The target was a plant protein annotated as containing the N-terminal domain of the proteasome component Ecm29, and the sequence used may represent a single domain. Its binding site was a largely helical surface of hydrophobic side chains interspersed with polar ones. The binder was an 80-residue miniprotein. All structures were computed, and every statement about binding is a prediction drawn from a modeled interface, not a measurement.

Target sequence: MQLASEIVYPIYLAGASDSQESVAKRGDELLKRKASTANLEDAKLINRLFTLFNGTASAENIAAELKVAPAPSSLRVRLMSVFCRSIAAANAFPYTLQCIFGCIYGSGTTSRLKQLGMEFTVWVFKHAVMDQLKLIGPVILSGILRSLDGSSSTEADSTARDVKIFAYQAIGLLASRMPNLFRHVLVVHFYFLGSYFVSAMGNDLLLL

Starting binder sequence: MRRRDRDDLRDLDDLFDRFRDGSFDRDELDELLEQLGLDVPPYNEIFDILQDDFGFPEREVYEFFEDELEYVYERFRRRR

The two are predicted to dock like this:
């Protein structure tokens, strides 16, 4: 009997992200063999990958000695490439929400994880079923807007610009799917977002 | 719940005003969600995630809900 993909695929991903080069190389080899047969739309696999990403530190039904810390940043980056290709990942409440906020606000986050978190948010707003989107979309919007308000005007690196671009793309997708949400907040937030969008693009003076 | 169909709207207006002002607690949030016809457990799970996993103060967590709850509240009032 072979082990199920939801068991072995997370192990191979963790190995491929190991700091030791020989372990990482072997993990990559195993992943390549498994990638052609792994079902990235399998909810059991996706939920295990999210548990690896988020850890179990906040789970109330798990004893403290059994709780698992969130994955290291390198593994979380690799996990994001999987989530951005999975419709099941876009529809995995509460894990989907935890992952996005973990990328933006989580301990140990990086500029790369913030960018990938915004890319995943674009994926989620495109592919989440309406009931999930109604539940998590407004909270995610508030989280994005709060994070953009906190950005320094003195930081102009390409990663900060990419974060803003993907954030505005995600907001646009949400507005197309939940337009009534934006009727109550649009004047203030979109006025500021329009300013951020023009600044982030650099070349586009008008988007009317 | 059937007993309160008509009177819920007046209580609802007061609950929502306190929500906007930030002058209410978790039990009042649950009551607000219930009167709006929302599925309460998922919203509590979001609240717990924001507070426990990401350390947002309770008042700030209420702000994350504000856009959705205002939208639902206005639709609920228009149907009466």
């Amino acid at each position: 009997m072979q082990l199920a993909s939801e068991i072995v695929y997370p192990i191979y991903l963790a190995g491929a992200s190991d700091s030791q080069e020989s372990v990482a190389k072997r993990g990559d080899e195993l992943l390549k063999r498994k990638a052609s047969t792994a079902n990235l739309e399998d909810a059991k696999l996706i939920n295990r990958l999210f548990t690896l990403f988020n850890g179990t530190a906040s789970a109330e039904n798990i004893a403290a000695e059994l709780k698992v810390a969130p994955a290291p940043s390198s593994l979380r980056v690799r996990l994001m490439s999987v989530f951005c290709r999975s419709i099941a990942a876009a529809n995995a409440f509460p894990y989907t929400l935890q992952c996005i906020f973990g990328c933006i606000y989580g301990s140990g986050t990086t500029s790369r994880l913030k960018q990938l978190g915004m890319e995943f948010t674009v994926w989620v707003f495109k592919h989440a079923v309406m009931d999930q989107l109604k539940l998590i979309g407004p909270v995610i919007l508030s989280g994005i807007l709060r994070s953009l308000d906190g950005s320094s005007s003195t930081e102009a690196d390409s990663t900060a610009r990419d974060v803003k671009i993907f954030a505005y793309q995600a907001i646009g997708l949400l507005a197309s799917r939940m337009p009534n949400l934006f009727r109550h907040v649009l004047v203030v937030h979109f006025y500021f977002l329009g300013s951020y969008f023009v600044s982030a693009m650099g070349n586009d003076l008008l988007l009317l | 719940m059937r007993r309160r169909d008509r009177d819920d709207l007046r209580d609802l207006d007061d609950l929502f005003d306190r929500f906007r002002d930030g002058s209410f607690d978790r039990d009042e949030l649950d009551e607000l969600l219930e009167q709006l016809g929302l599925d309460v457990p998922p919203y509590n799970e979001i609240f717990d995630i924001l507070q426990d996993d990401f350390g947002f103060p309770e008042r700030e967590v209420y702000e994350f809900f504000e856009d959705e709850l205002e939208y639902v509240y206005e639709r609920f009032r228009r149907r009466r």

The binder's third helix lay along the target's Phe93, Leu135 and Phe101, and its fourth ran past Arg146, Ser142 and Pro138 toward His184. Each variant was made from, and compared with, the best design so far, called the parent. Substitutions always refer to binder residues.

The Pro42 to Tyr variant was predicted to bind about as well as the parent. In the third helix, proline had rested against the target's Phe93 and Leu135, and tyrosine met the same residues. The larger ring found no new partner, and proline was retained.

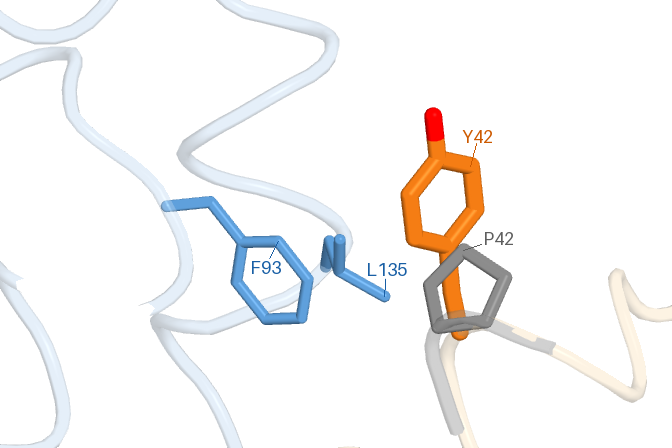
Pro42 to Tyr beside the target's Phe93 and Leu135, with the old side chain gray, the new one orange and target residues blue. Throughout, dashed lines are the polar contacts of just the one model drawn; the description keeps to bonds found in a majority of the models.

Changing Tyr43 to Glu together with Phe56 to Met seemed to hurt predicted binding severely. Tyr43 had touched the target's Leu135, while Phe56, in the loop between the contacting helices, had met Phe101, Tyr105 and Arg146. The variant could not be placed reliably. Losing aromatic surface at either position, or bringing a charge near leucine, could have been responsible.

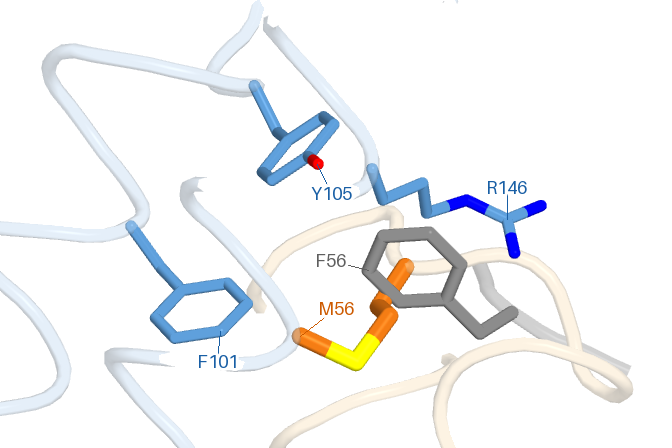
Phe56 to Met, overlaid on the parent's pose, near the target's Phe101, Tyr105 and Arg146.

With Ile49 to Phe and Phe64 to Ile, affinity in silico fell far below the parent's. The new ring at 49 extended beyond the target's Gln98 to Leu97 and Phe101. In the fourth helix, isoleucine kept Val139 and Ser142 but gave up Phe101, Gly143 and Arg146, and the binder's Phe54 lost touch with Gly106. Crowding at 49 or a poorly fitting branched residue at 64 might explain the decline.

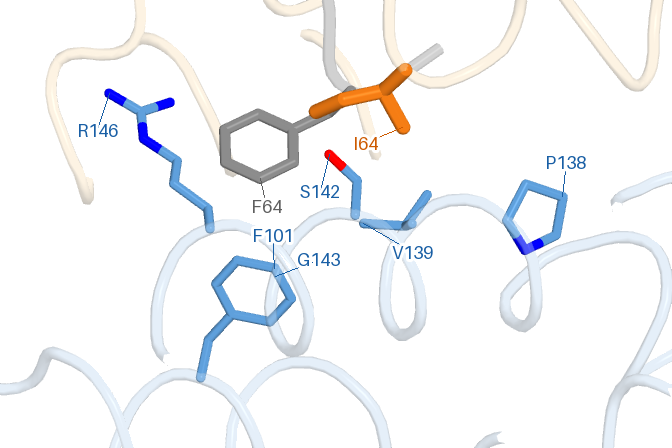
Phe64 to Ile among the target's Phe101, Val139, Ser142 and Arg146.

The variant combining Ile46 to Met and Ile49 to Leu was likely to bind far less avidly than the parent. Ile46 had sat among the target's Phe93, Leu97, Leu135 and Val139, with Ile49 against Gln98. No dependable complex emerged. Both replacements were hydrophobic, suggesting that side-chain shape mattered at one or both positions.

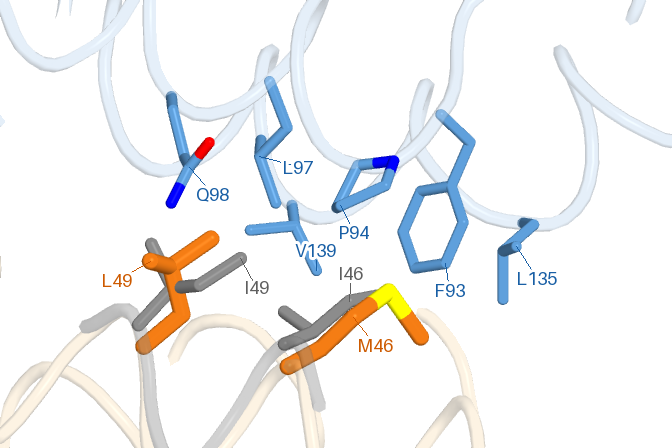
Ile46 to Met and Ile49 to Leu, overlaid on the parent's pose, near the target's Phe93, Leu97, Gln98 and Leu135.

The pairing of Phe64 to Leu with Arg75 to Gln seemed to help predicted binding, and this variant became the parent. Leucine gave up most of the ring's contacts but stayed against the target's Ser142, to which its backbone formed a hydrogen bond. Neither residue at 75 engaged the target steadily. Elsewhere, the binder's Ile49 reached Pro94, Asp67 hydrogen-bonded to His189 and Glu70 met His184, while Ile46 left Val139. The helices may have settled more favorably, although neither substitution could be credited alone.

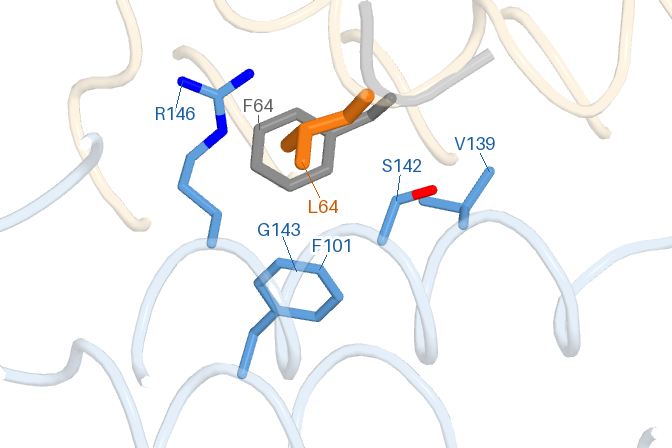
Phe64 to Leu near the target's Phe101, Val139, Ser142 and Arg146.

In silico, Phe54 to Tyr combined with Glu74 to Lys lowered affinity sharply. Phe54, in the third helix, had nestled among the target's Gln98, Phe101, Gly102, Tyr105 and Gly106, whereas Glu74 had only grazed His184. The binder adopted a different pose, with tyrosine against Phe93 and lysine lacking a stable partner. This variant alone could not distinguish the added hydroxyl from the reversed charge as the cause.

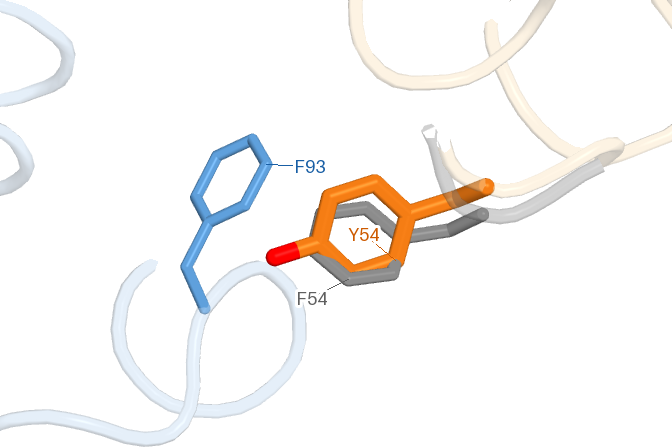
Phe54 to Tyr by the target's Phe93, with the parent overlaid on the new pose.

The Glu74 to Phe variant was expected to bind about as avidly as the parent. Toward the end of the fourth helix, the ring made fuller contact with the target's His184 than glutamate had, but the binder's Glu70 lost that histidine. One contact may simply have replaced another, and the parent was kept.

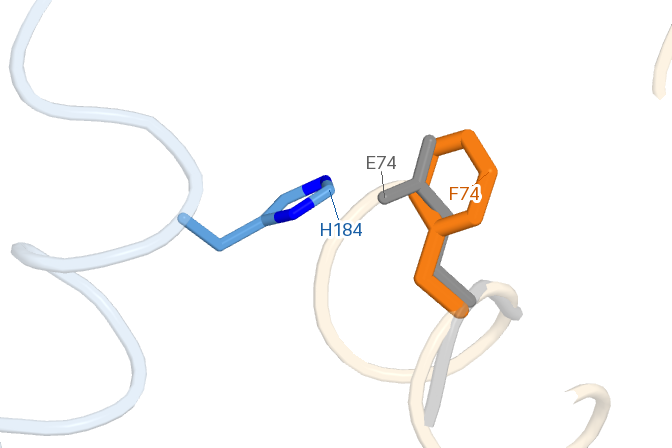
Glu74 to Phe beside the target's His184.

The Tyr43 to Phe change seemed to weaken binding in the model. Either ring lay against the target's Leu135, and the binder's Ile49 even gained Leu97, so the contacts did not explain the loss. The hydroxyl, the only chemical difference, apparently contributed something.

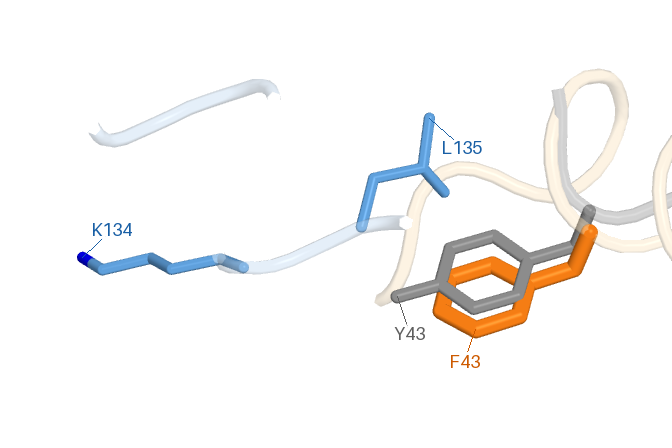
Tyr43 to Phe near the target's Lys134 and Leu135.

With Glu63 to Asp and Glu68 to Arg, computed affinity was on par with the parent's. The shorter aspartate lost the salt bridge to the target's Arg146. Arginine kept the contact with Pro138, lay along Lys134 and hydrogen-bonded to its backbone. The binder also lost the hydrogen bond from Leu64 to Ser142 and the contact of Glu70 with His184. Gains and losses may have balanced, and neither substitution was kept.

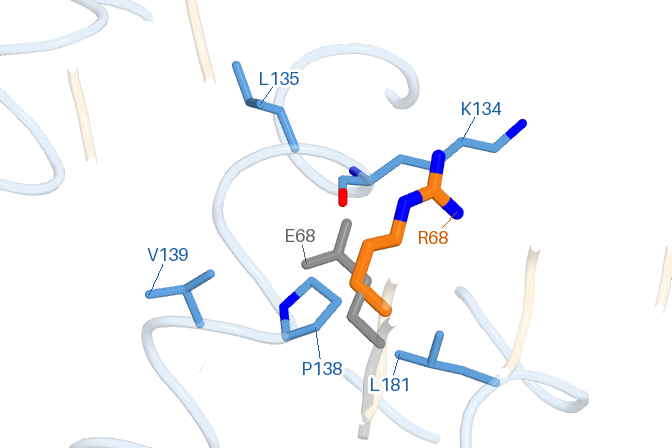
Glu68 to Arg near the target's Lys134, Leu135 and Pro138.

The Asp67 to Val variant was likely to match the parent in binding. Midway along the fourth helix, aspartate had touched the target's Val185 and hydrogen-bonded to His189. Valine only brushed Pro138, Ser142 and Leu181, and the binder's Glu70 left His184. The hydrogen bond thus appeared dispensable, but valine offered no advantage and was not adopted.

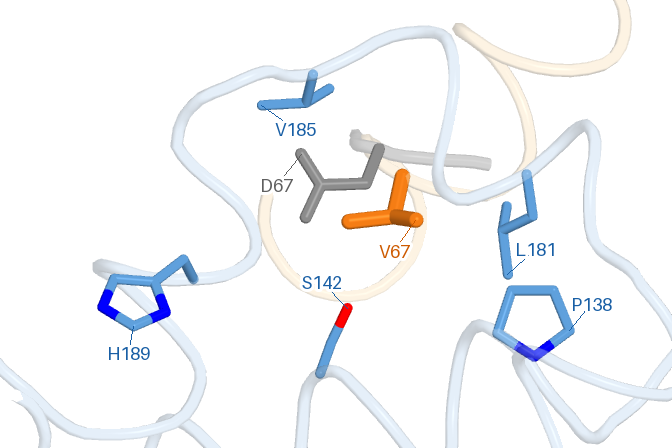
Asp67 to Val among the target's Pro138, Ser142, Leu181, Val185 and His189.

Changing Glu70 to Arg along with Glu74 to Phe seemed to do great harm to predicted binding. Both glutamates had been near the target's His184, and the variant found no convincing pose. Because Phe74 alone had been neutral, suspicion fell on Arg70, whose length or positive charge may have been unwelcome there, at least alongside the new ring.

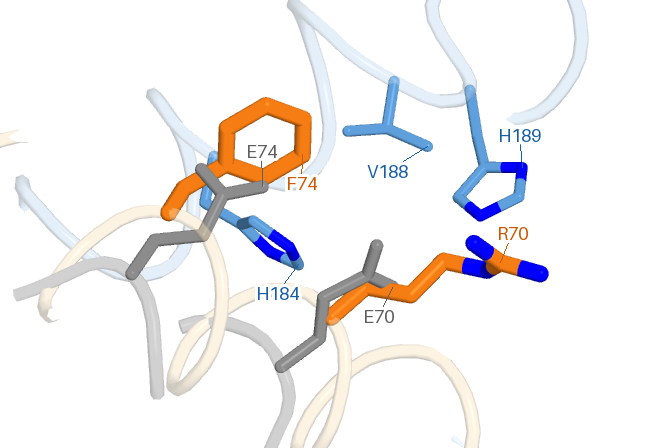
Glu70 to Arg and Glu74 to Phe near the target's His184, Val188 and His189.

In silico, Phe54 to Tyr on its own reduced affinity far below the parent's. The binder again shifted, and the ring left its niche around the target's Phe101 and Tyr105 for Phe93. This substitution was therefore sufficient to account for the earlier decline with Lys74. The target's Gly102 and Gly106 let a ring approach the helix backbone closely, probably leaving no room or polar partner for a hydroxyl.

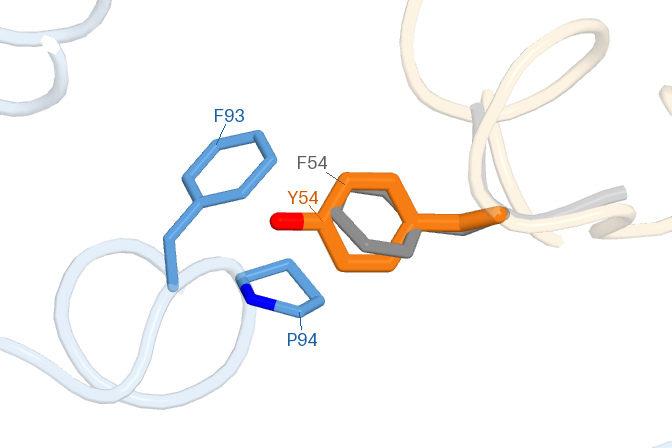
Phe54 to Tyr near the target's Phe93 and Pro94, with the parent overlaid on the new pose.

The variant with Phe56 to Leu and Leu64 to Glu was predicted to bind much less avidly than the parent, and its placement was uncertain. It removed the ring adjoining the target's Phe101 and Tyr105 and introduced a charge where leucine had met Ser142. Lost aromatic contact and the cost of burying a carboxylate were both plausible causes.

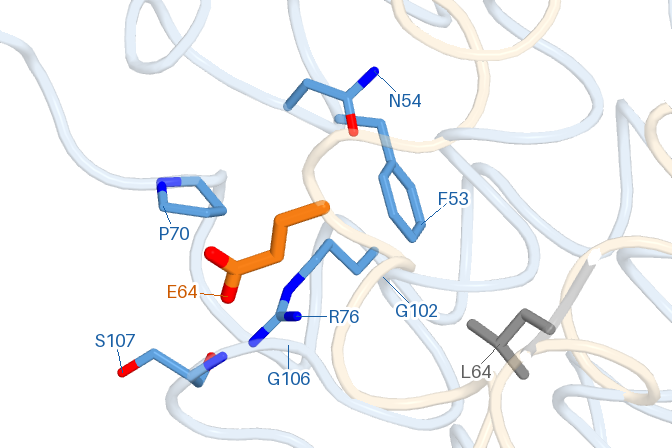
Leu64 to Glu, overlaid on the parent's pose, with target residues including Phe53, Arg76, Gly102 and Gly106.

The Glu63 to Ile change seemed to hurt modeled binding badly. The salt bridge to the target's Arg146 disappeared, isoleucine found no lasting contact, and the pose changed. Yet the Asp63 variant had lost the same bridge without a net penalty. Negative charge near the arginine may have mattered more than the bridge itself, unless Arg68 had compensated in that variant.

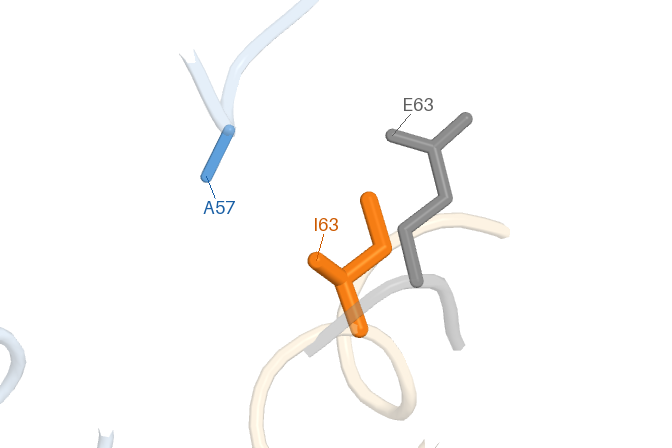
Glu63 to Ile with the target's Ala57, the parent overlaid on the new pose.

With Leu64 to Ala and Glu68 to Val, affinity in silico dropped steeply. The original side chains had met the target's Ser142 and Pro138, respectively, and the variant had no well-defined pose. Shortening both may have left the fourth helix poorly supported, although their separate effects were unknown.

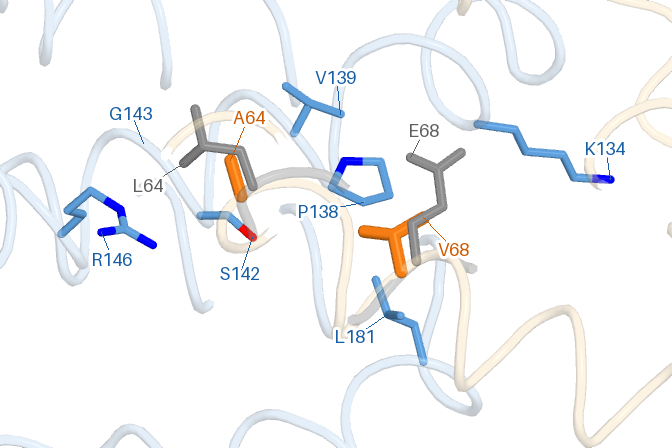
Leu64 to Ala and Glu68 to Val, overlaid on the parent's pose, near the target's Pro138, Val139 and Ser142.

The variant carrying Glu68 to Gln and Tyr71 to Phe was expected to bind much as the parent did. Glutamine stayed against the target's Pro138 and hydrogen-bonded to the backbone of Lys134, while phenylalanine preserved tyrosine's contacts with Asn180 and Leu181. The binder's Ile49 gained Leu97 and Glu70 lost His184. Neither the charge at 68 nor the hydroxyl at 71 appeared essential, and the parent remained unchanged.

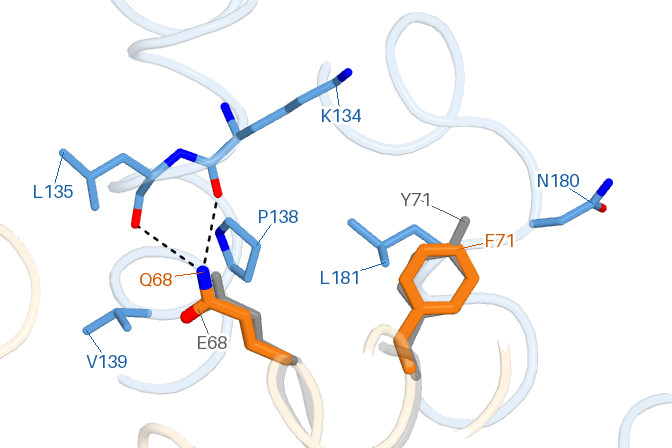
Glu68 to Gln and Tyr71 to Phe near the target's Lys134, Pro138, Asn180 and Leu181.

The Asp67 to Leu change seemed to strengthen predicted binding and was carried forward. Leucine surrendered the hydrogen bond to the target's His189 but fitted against Pro138, Leu181 and Val185. The binder's Glu68 gained Leu135, Tyr71 gained Met178, and Glu74 replaced Glu70 against His184. Leucine's extra reach probably let it fill a hydrophobic patch that valine had only skimmed.

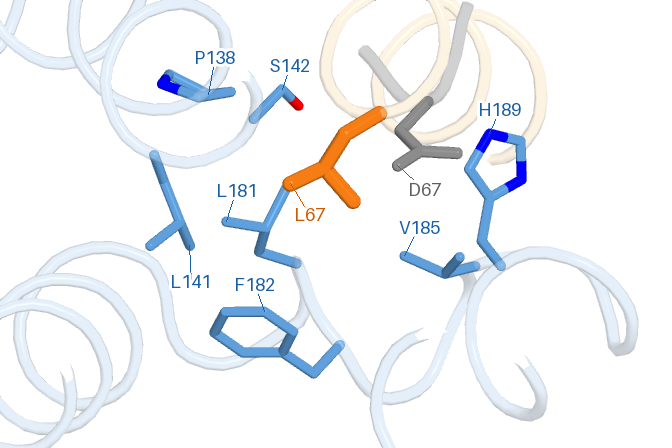
Asp67 to Leu among the target's Pro138, Leu181, Val185 and His189.

This variant was the best overall, combining Phe64 to Leu, Asp67 to Leu and Arg75 to Gln. Its interface was modeled with confidence, and it was predicted to bind far better than the starting design.

Final binder sequence: MRRRDRDDLRDLDDLFDRFRDGSFDRDELDELLEQLGLDVPPYNEIFDILQDDFGFPEREVYELFELELEYVYEQFRRRR

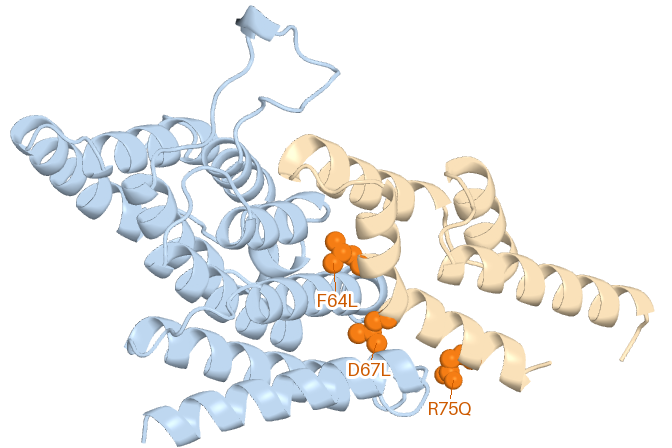
The final complex, with the target pale blue, the binder pale orange and side chains that differ from the start as orange spheres.

The predictions favored a binder with closely fitted hydrophobic side chains on both helices. The clearest preferences were for phenylalanine at 54, against the target's Phe101, Gly102 and Tyr105; leucine at 67, against Pro138, Leu181 and Val185; tyrosine at 43, beside Leu135; and an acidic residue at 63, near Arg146. Paired substitutions gave more tentative support to isoleucines at 46 and 49 along the target's Phe93 to Gln98 stretch, phenylalanine at 56 beside Tyr105, and leucine at 64 against Ser142. Binder positions 42, 71 and 74 tolerated the aromatic replacements tried, and 68 accepted long polar side chains.

The models argued against a hydroxyl on the ring at 54, removal of the one at 43, and isoleucine at 63. With less certainty, they also disfavored arginine at 70 and a tiny, charged or β-branched residue at 64.